Scientist: The target is a STAS domain-containing protein from an unclassified Actinomycetospora: MTAPGDSAPSETSDGLRVTRSWESDRLVLVLRGDLDMDTLAIAQQEVTAAEGQAPPVLVLDLSQLAFVDSSGVRLVLLAQQEADDTSRRFAVRLGHGSTRRLFDMLGITARLEVLDDGEVSSP

The starting binder is a nanobody: QVQLVESGGGLVQPGGRLRLSCAASGFEVEDFVNQWYRQSPGTERELVAAIGSSGGSTDYGDSVKGRFTISRDNAKTTVYLEMNSLKPEDTATYYCSAFNIRDSYWGRGTQVTVSS

The predicted pose of the binder on its target:
Amino acid sequence: MTAPGDSAPSETSDGLRVTRSWESDRLVLVLRGDLDMDTLAIAQQEVTAAEGQAPPVLVLDLSQLAFVDSSGVRLVLLAQQEADDTSRRFAVRLGHGSTRRLFDMLGITARLEVLDDGEVSSP
Amino acid sequence: QVQLVESGGGLVQPGGRLRLSCAASGFEVEDFVNQWYRQSPGTERELVAAIGSSGGSTDYGDSVKGRFTISRDNAKTTVYLEMNSLKPEDTATYYCSAFNIRDSYWGRGTQVTVSS
Repeated sequence: MTAPGDSAPSETSDGLRVTRSWESDRLVLVLRGDLDMDTLAIAQQEVTAAEGQAPPVLVLDLSQLAFVDSSGVRLVLLAQQEADDTSRRFAVRLGHGSTRRLFDMLGITARLEVLDDGEVSSP
Repeated sequence: QVQLVESGGGLVQPGGRLRLSCAASGFEVEDFVNQWYRQSPGTERELVAAIGSSGGSTDYGDSVKGRFTISRDNAKTTVYLEMNSLKPEDTATYYCSAFNIRDSYWGRGTQVTVSS
């Protein structure tokens, strides 16, 4: 194992992949794999780059994540705050799996604009 | 110092049972969701079970529903995973976690191996 505070990198099967695409006026980031302390920098870099494009709507699609911890949850909340600070819309897709259930259990789903099932993105 | 320590893993035959424990120390359990995840080599982590801060809501991965039960003893700050009817595909490292919107903690995992 690596030093305390680190996990071994997941360079093949359990890291994080982020794909970006435009859906009309919405810039959509689809996150796949693990969103945690080990992969947070990758996610933050992609979110920051997307915010730099100043899209009218930024969408984080979390419906295909295998794992998310509180650092990932905080990244989502900070992205909401950035959108609020810049008068842009921010929304998420949570899907119907473990990510949605975690957000519900944490009591934060109502604080976010959650896109419904008919809007599950395909990158 | 905040700590989550898993125990109870080991080698067991198919059809057997195990109980995993996750002892928490150094933090208040208020507002925490506790989870068990597992990972086999070459796969992504899979949610096994979760229990809300009040203990009233639970969630299970599809592959373990009806066989595994998560519970929590707030007085002992310990989360349990009761594992019944174990199968070879349950072989994995099992991780305990505790999350709220401010903080997250996880253990280093305990190995469960199910084989003849």

Where do they meet?

Colleague: On a patch of target helices and loops. The structures and the effect of each change are inferred from computation, not measured. Numbering runs sequentially along each chain, without an antibody scheme.

Binder V33 in CDR1 rests on target M105 and L106. In CDR2, A50 also meets target M105, and D59 forms a salt bridge with target R101. In CDR3, F99 lies against target D69, S70 and L102, S104 hydrogen-bonds to target S70, and the R102 backbone to target R74. Framework residues Y37 and R45 touch target F67, with R45 also pairing with target D34 and D36.

Scientist: Would the first round's R102L+S104T be considered affinity-maturing?

Colleague: No, predicted affinity stays flat, so the start remains the baseline. Leucine keeps the bond to target R74, which needs only the binder's backbone. As the pose shifts, threonine adds contact with target D69 and the S70 backbone, binder F99 reaches target V73, and binder W106 reaches target F67. These additions bring no net benefit.

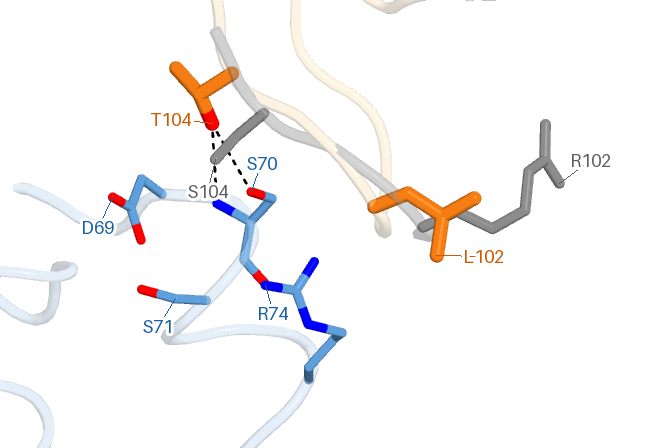
R102L+S104T near target D69, S70 and R74, with old side chains gray, new ones orange and target residues blue. In every panel, a dashed line is a polar contact in that particular model; some don't hold up in repeat predictions, and the text doesn't count them.

Scientist: Estimate whether N100S improves, impairs or maintains binding.

Colleague: It likely maintains it, and the baseline stays. Either side chain only grazes target S70 and L106, though the pose moves and binder Y37 leaves target F67.

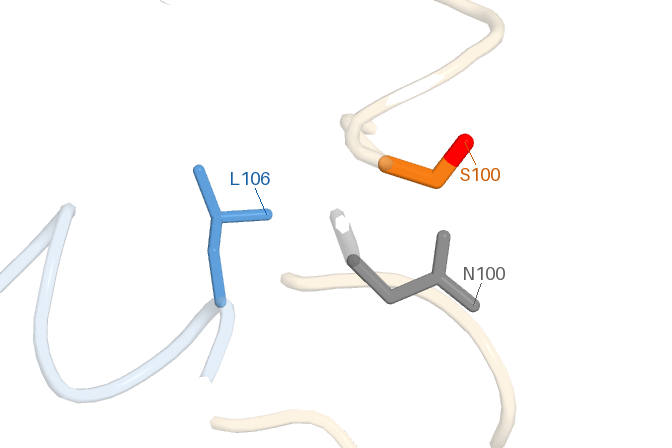
N100S beside target L106.

Scientist: How does I101V bind compared with the baseline?

Colleague: About the same, by prediction, so it isn't kept. Isoleucine skims target R74, I108 and R111. Valine touches target L77 and makes a backbone hydrogen bond to target R74, without evident advantage.

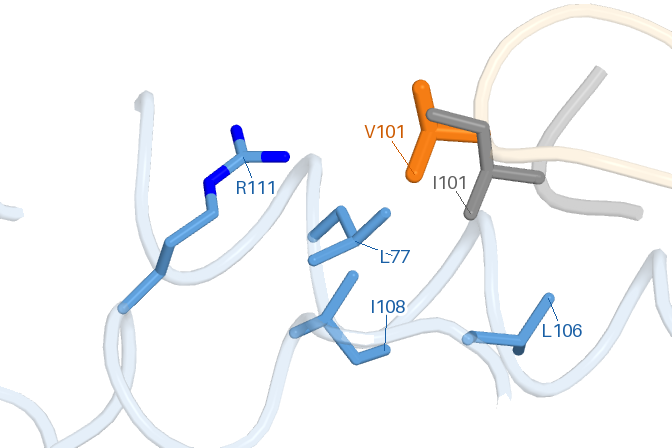
I101V among target L77, L106, I108 and R111.

Scientist: Would T58I+N100H+I101W mature affinity?

Colleague: No, predicted affinity erodes sharply, and the set is dropped. The original residues only brush the target, and the variant has no reliable bound arrangement. Two larger neighbors might crowd CDR3, but no single change can be blamed.

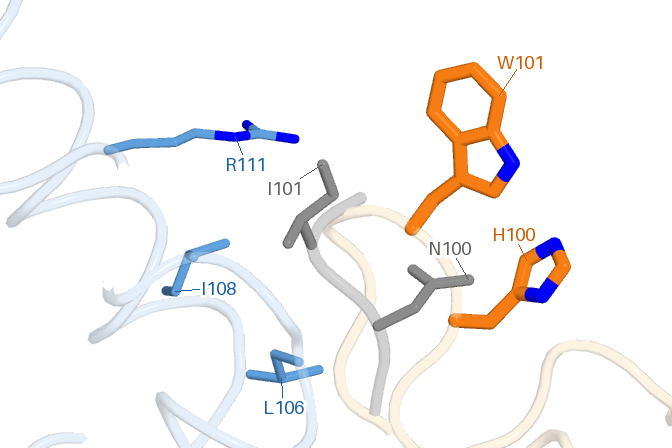
N100H+I101W laid onto the earlier design's pose, near target L106, I108 and R111.

Scientist: What is your estimate for V33I+S57Y+N100M?

Colleague: It likely impairs binding severely, so the baseline holds. Binder V33 sits against target M105 and L106, while S57 and N100 are peripheral. With all three enlarged, the nanobody cannot be placed confidently, perhaps for lack of room.

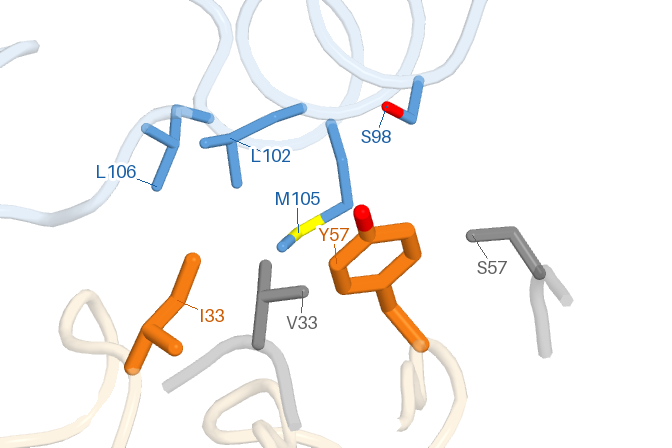
V33I+S57Y near target S98, L102, M105 and L106.

Scientist: How does S57D+F99L compare with the baseline?

Colleague: It is predicted to bind far more tightly and becomes the baseline. Aspartate settles against target M105, which serine hardly reaches. Leucine keeps phenylalanine's contacts with target D69 and L102 but gives up S70. A smaller, nonaromatic side chain may fit better there, although either change could be responsible.

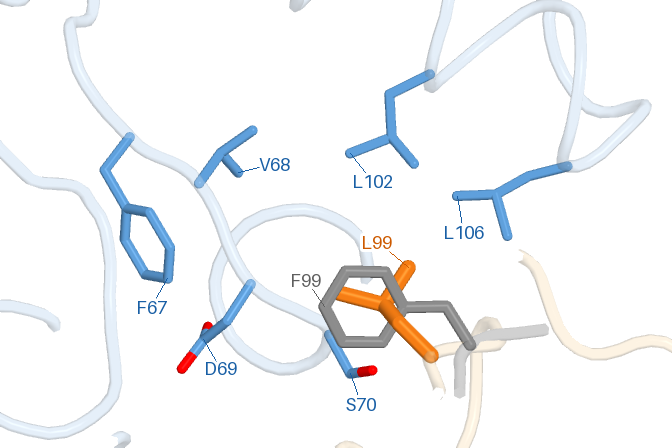
F99L among target F67, D69, S70, L102 and L106.

Scientist: Would L99W+D103V+Y105Q count as affinity-maturing?

Colleague: No, modelled affinity falls steeply, and none is kept. In the baseline, binder L99 meets target D69 and L102, the D103 backbone bonds to target S70, and Y105 touches target P4. No dependable complex emerges afterward. Tryptophan may overfill position 99, but its companions cloud that reading.

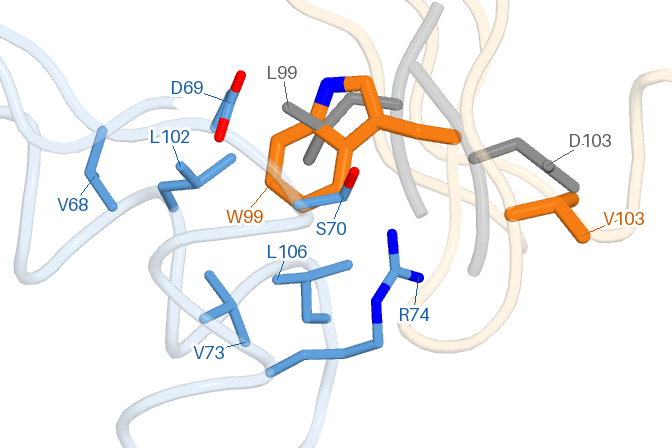
L99W+D103V near target D69, S70, R74 and L102.

Scientist: Does V33Y+S104D improve, impair or maintain binding?

Colleague: It likely impairs it greatly, leaving the baseline as it is. Binder V33 nestles among target L102, M105 and L106, and S104 hydrogen-bonds to target S70. The variant's placement is uncertain. Tyrosine is plausibly too large for that hydrophobic spot, while aspartate replaces a hydroxyl with negative charge near target D69.

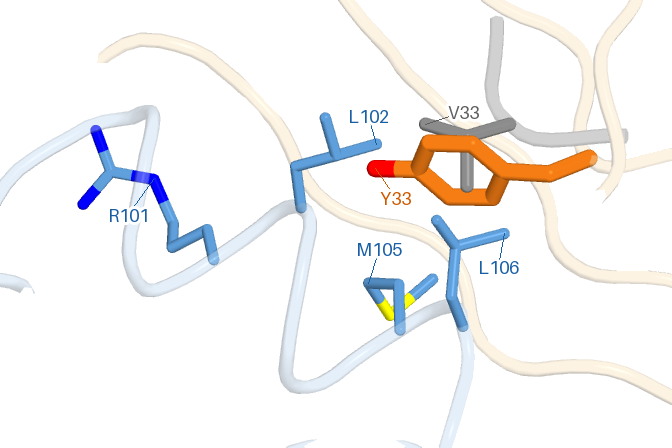
V33Y beside target R101, L102, M105 and L106.

Scientist: Describe how L99P+R102Y binds relative to the baseline.

Colleague: Far more weakly in the prediction, so it is discarded. With no trustworthy pose, I can't follow binder L99's packing on target D69 and L102, or binder R102's bond to target R74. Proline restricts the backbone and lacks an amide hydrogen, so it could distort the base of CDR3.

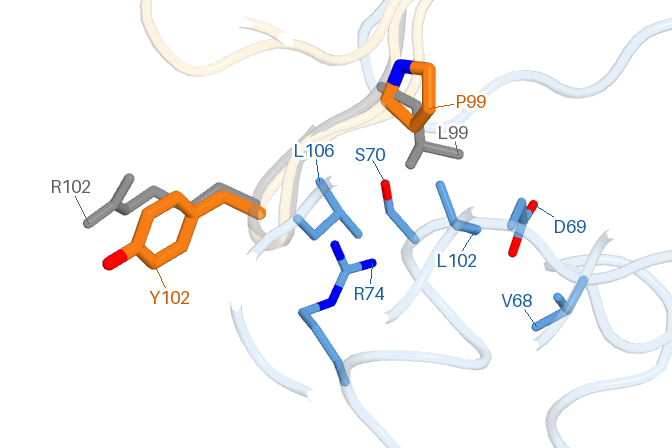
L99P+R102Y near target D69, S70, R74 and L102.

Scientist: Would S104T alone be an affinity-maturing change?

Colleague: Yes, it matures predicted affinity and joins the baseline. The pose adjusts, and threonine retains serine's hydrogen bonding to target S70, adds a bond through its own backbone, and leans on target D69. Its methyl group probably supplies packing while the hydroxyl keeps its role. The flat first round includes R102L and lacks S57D+F99L, so context seems to matter.

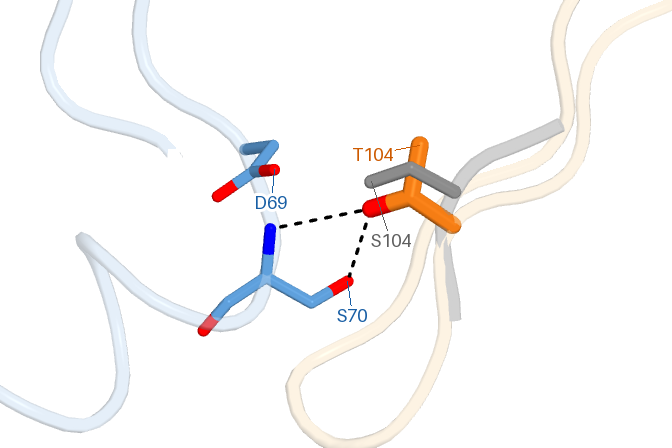
S104T beside target D69 and S70.

Scientist: What do you expect from T58F+D59W?

Colleague: It likely impairs binding and isn't carried forward. Binder position 58 gains a backbone hydrogen bond to target R101, and tryptophan lies on target S98 and R101, but binder D59's salt bridge disappears. That suggests the arginine is better served by an opposite charge than by more surface.

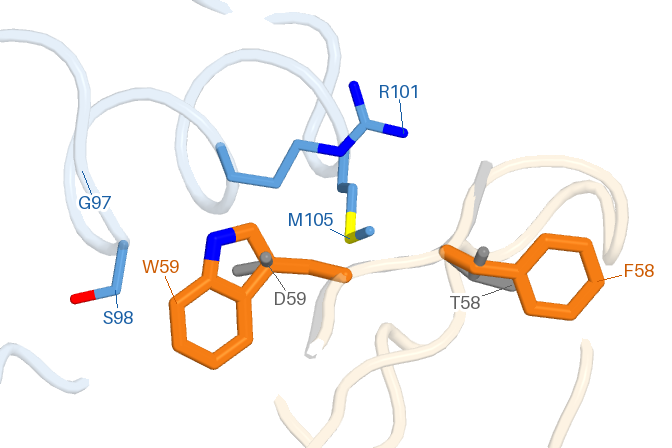
T58F+D59W near target S98, R101 and M105.

Scientist: How does I51G+R102K+D103L compare?

Colleague: Its computed binding is weaker, so the baseline stands. The backbone bonds to target R74 and S70 persist, and binder position 51 still scarcely meets target M105. The contacts don't explain the loss, though glycine might loosen the nanobody's own packing.

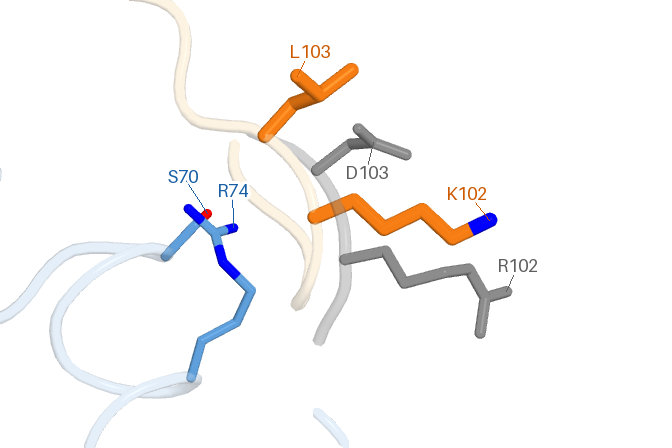
R102K+D103L beside target S70 and R74.

Scientist: Would I51Q+I101W mature affinity?

Colleague: No, it erodes predicted affinity and is set aside. Binder I101 now rests on target V73 and bonds through its backbone to target R74, whereas tryptophan only skims that area. The pose shifts, and binder D57 loses target M105. Either change could cause that movement.

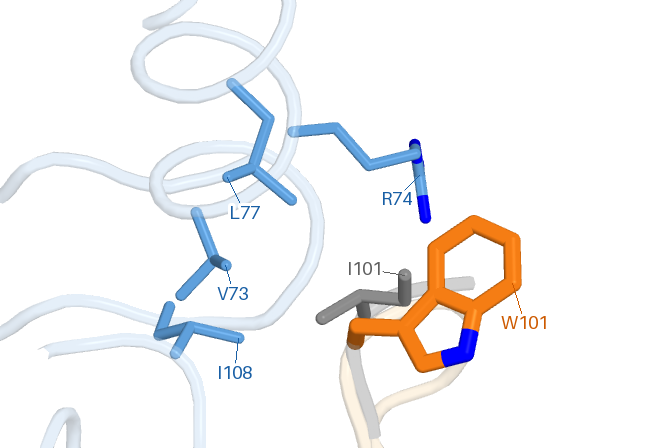
I101W near target V73, R74, L77 and I108.

Scientist: Estimate the effect of L99V+I101W+R102F.

Colleague: It likely improves binding, and all three enter the baseline. Here tryptophan spreads across target V73, L77, L106, I108 and R111 and hydrogen-bonds to the target L106 backbone. An indole suits such a site, offering a broad nonpolar face and an NH donor. Valine keeps target L106 and trades D69 and L102 for S70. Binder position 102 loses its backbone bond to target R74, and N100 and D103 lose theirs to target S70.

Since I101W also appears in two losing rounds, its fit probably depends on the surrounding residues. The smaller valine may let the loop seat it, but that isn't isolated.

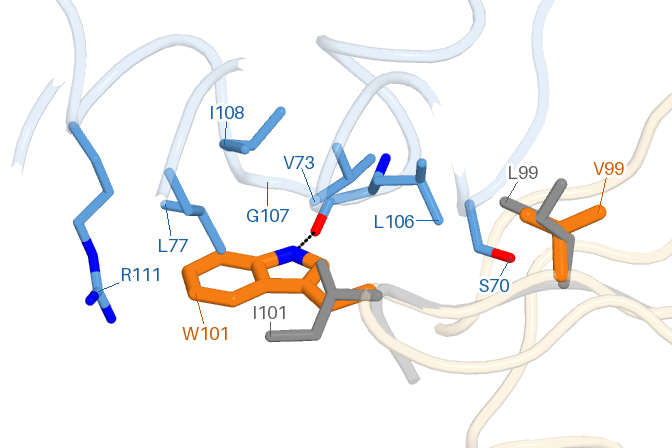
L99V+I101W among target S70, V73, L77, L106, I108 and R111.

Scientist: How does Q35D+D103S bind against that baseline?

Colleague: Much more weakly, as modelled, so neither stays. Binder Q35 only brushes target L102, as binder D103 does target S70, and the variant finds no convincing pose. Those light contacts explain little, but burying a charge near a leucine could be costly.

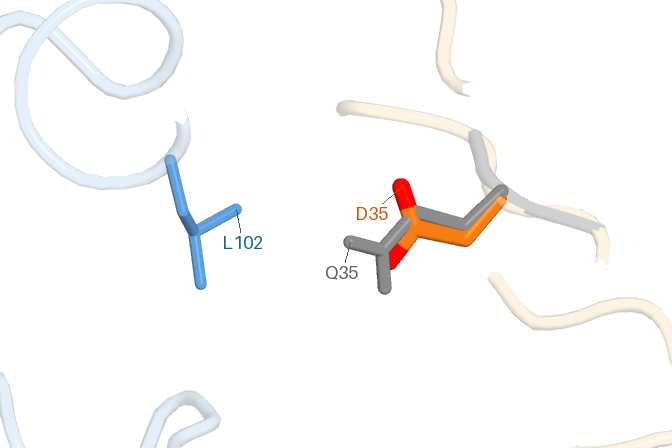
Q35D laid onto the earlier design's pose, beside target L102.

Scientist: Would I51G+T58V+F102A be affinity-maturing?

Colleague: No, expected affinity drops heavily, and the baseline is unchanged. Binder positions 58, 102 and 103 gain backbone bonds to target R101, R74 and S70, respectively. But in the shifted pose, binder W101 loses target V73 and L77, and binder V99 loses target L106. The added bonds apparently cannot replace that hydrophobic packing.

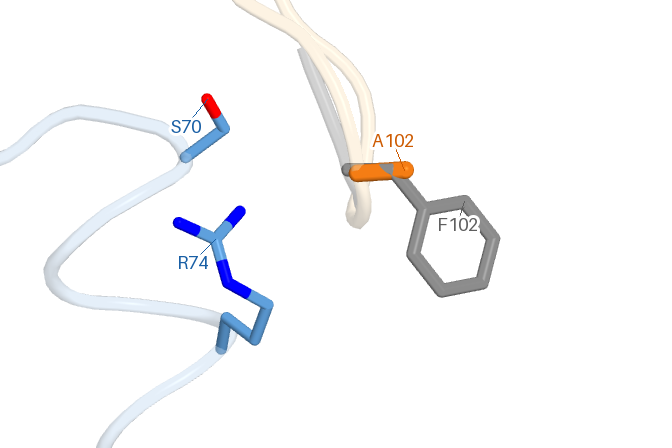
F102A beside target S70 and R74.

Scientist: Does V29L+W101Y+D103N improve, impair or maintain binding?

Colleague: It likely impairs it badly and isn't adopted. Tyrosine keeps target I108 and the bond to the L106 backbone, and hydrogen-bonds to target R111, but no longer covers target V73, L77 or L106. Binder V99 swaps target S70 and L106 for L102, binder positions 100 and 103 regain backbone bonds to target S70, and position 29 makes no lasting contact either way. The smaller ring's reduced coverage is a plausible cause.

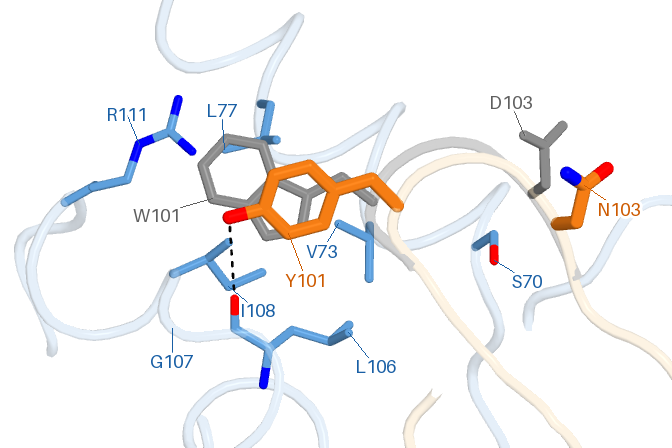
W101Y+D103N near target S70, V73, L77, L106, I108 and R111.

Scientist: Which design comes out best overall?

Colleague: The one carrying S57D+F99V+I101W+R102F+S104T, predicted to bind far better than the start, with a confidently modelled interface: QVQLVESGGGLVQPGGRLRLSCAASGFEVEDFVNQWYRQSPGTERELVAAIGSSGGDTDYGDSVKGRFTISRDNAKTTVYLEMNSLKPEDTATYYCSAVNWFDTYWGRGTQVTVSS

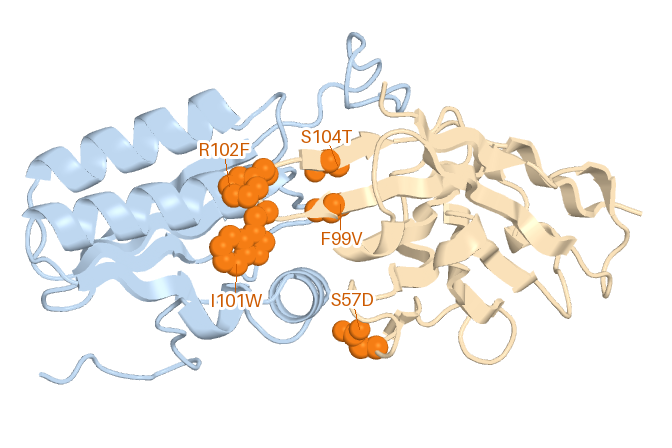
The whole final complex, with the target pale blue, the binder pale orange and side chains that differ from the start as orange spheres.

Scientist: What does this target want from a binder?

Colleague: The predictions favor hydrophobic coverage of its helices, with polar partners alongside. In CDR3, that means tryptophan at 101 across target V73, L77, L106 and I108, in the company of a compact aliphatic residue at 99 and phenylalanine at 102. Threonine at 104 serves target D69 and S70, and is the only gain shown by a lone change. Binder V33, A50 and D57 surround target M105. Binder D59 supplies the charge for target R101, and R45 for target D34 and D36, while the aromatic Y37 and W106 meet target F67.

They disfavor variants with more bulk at binder 33, tryptophan or proline at 99, tyrosine at 101, aspartate at 35 or 104, or loss of I51 or D59, though each warning comes from combined changes. Extra hydrogen bonds appear to be a poor trade when they cost the hydrophobic packing or the salt bridge to target R101.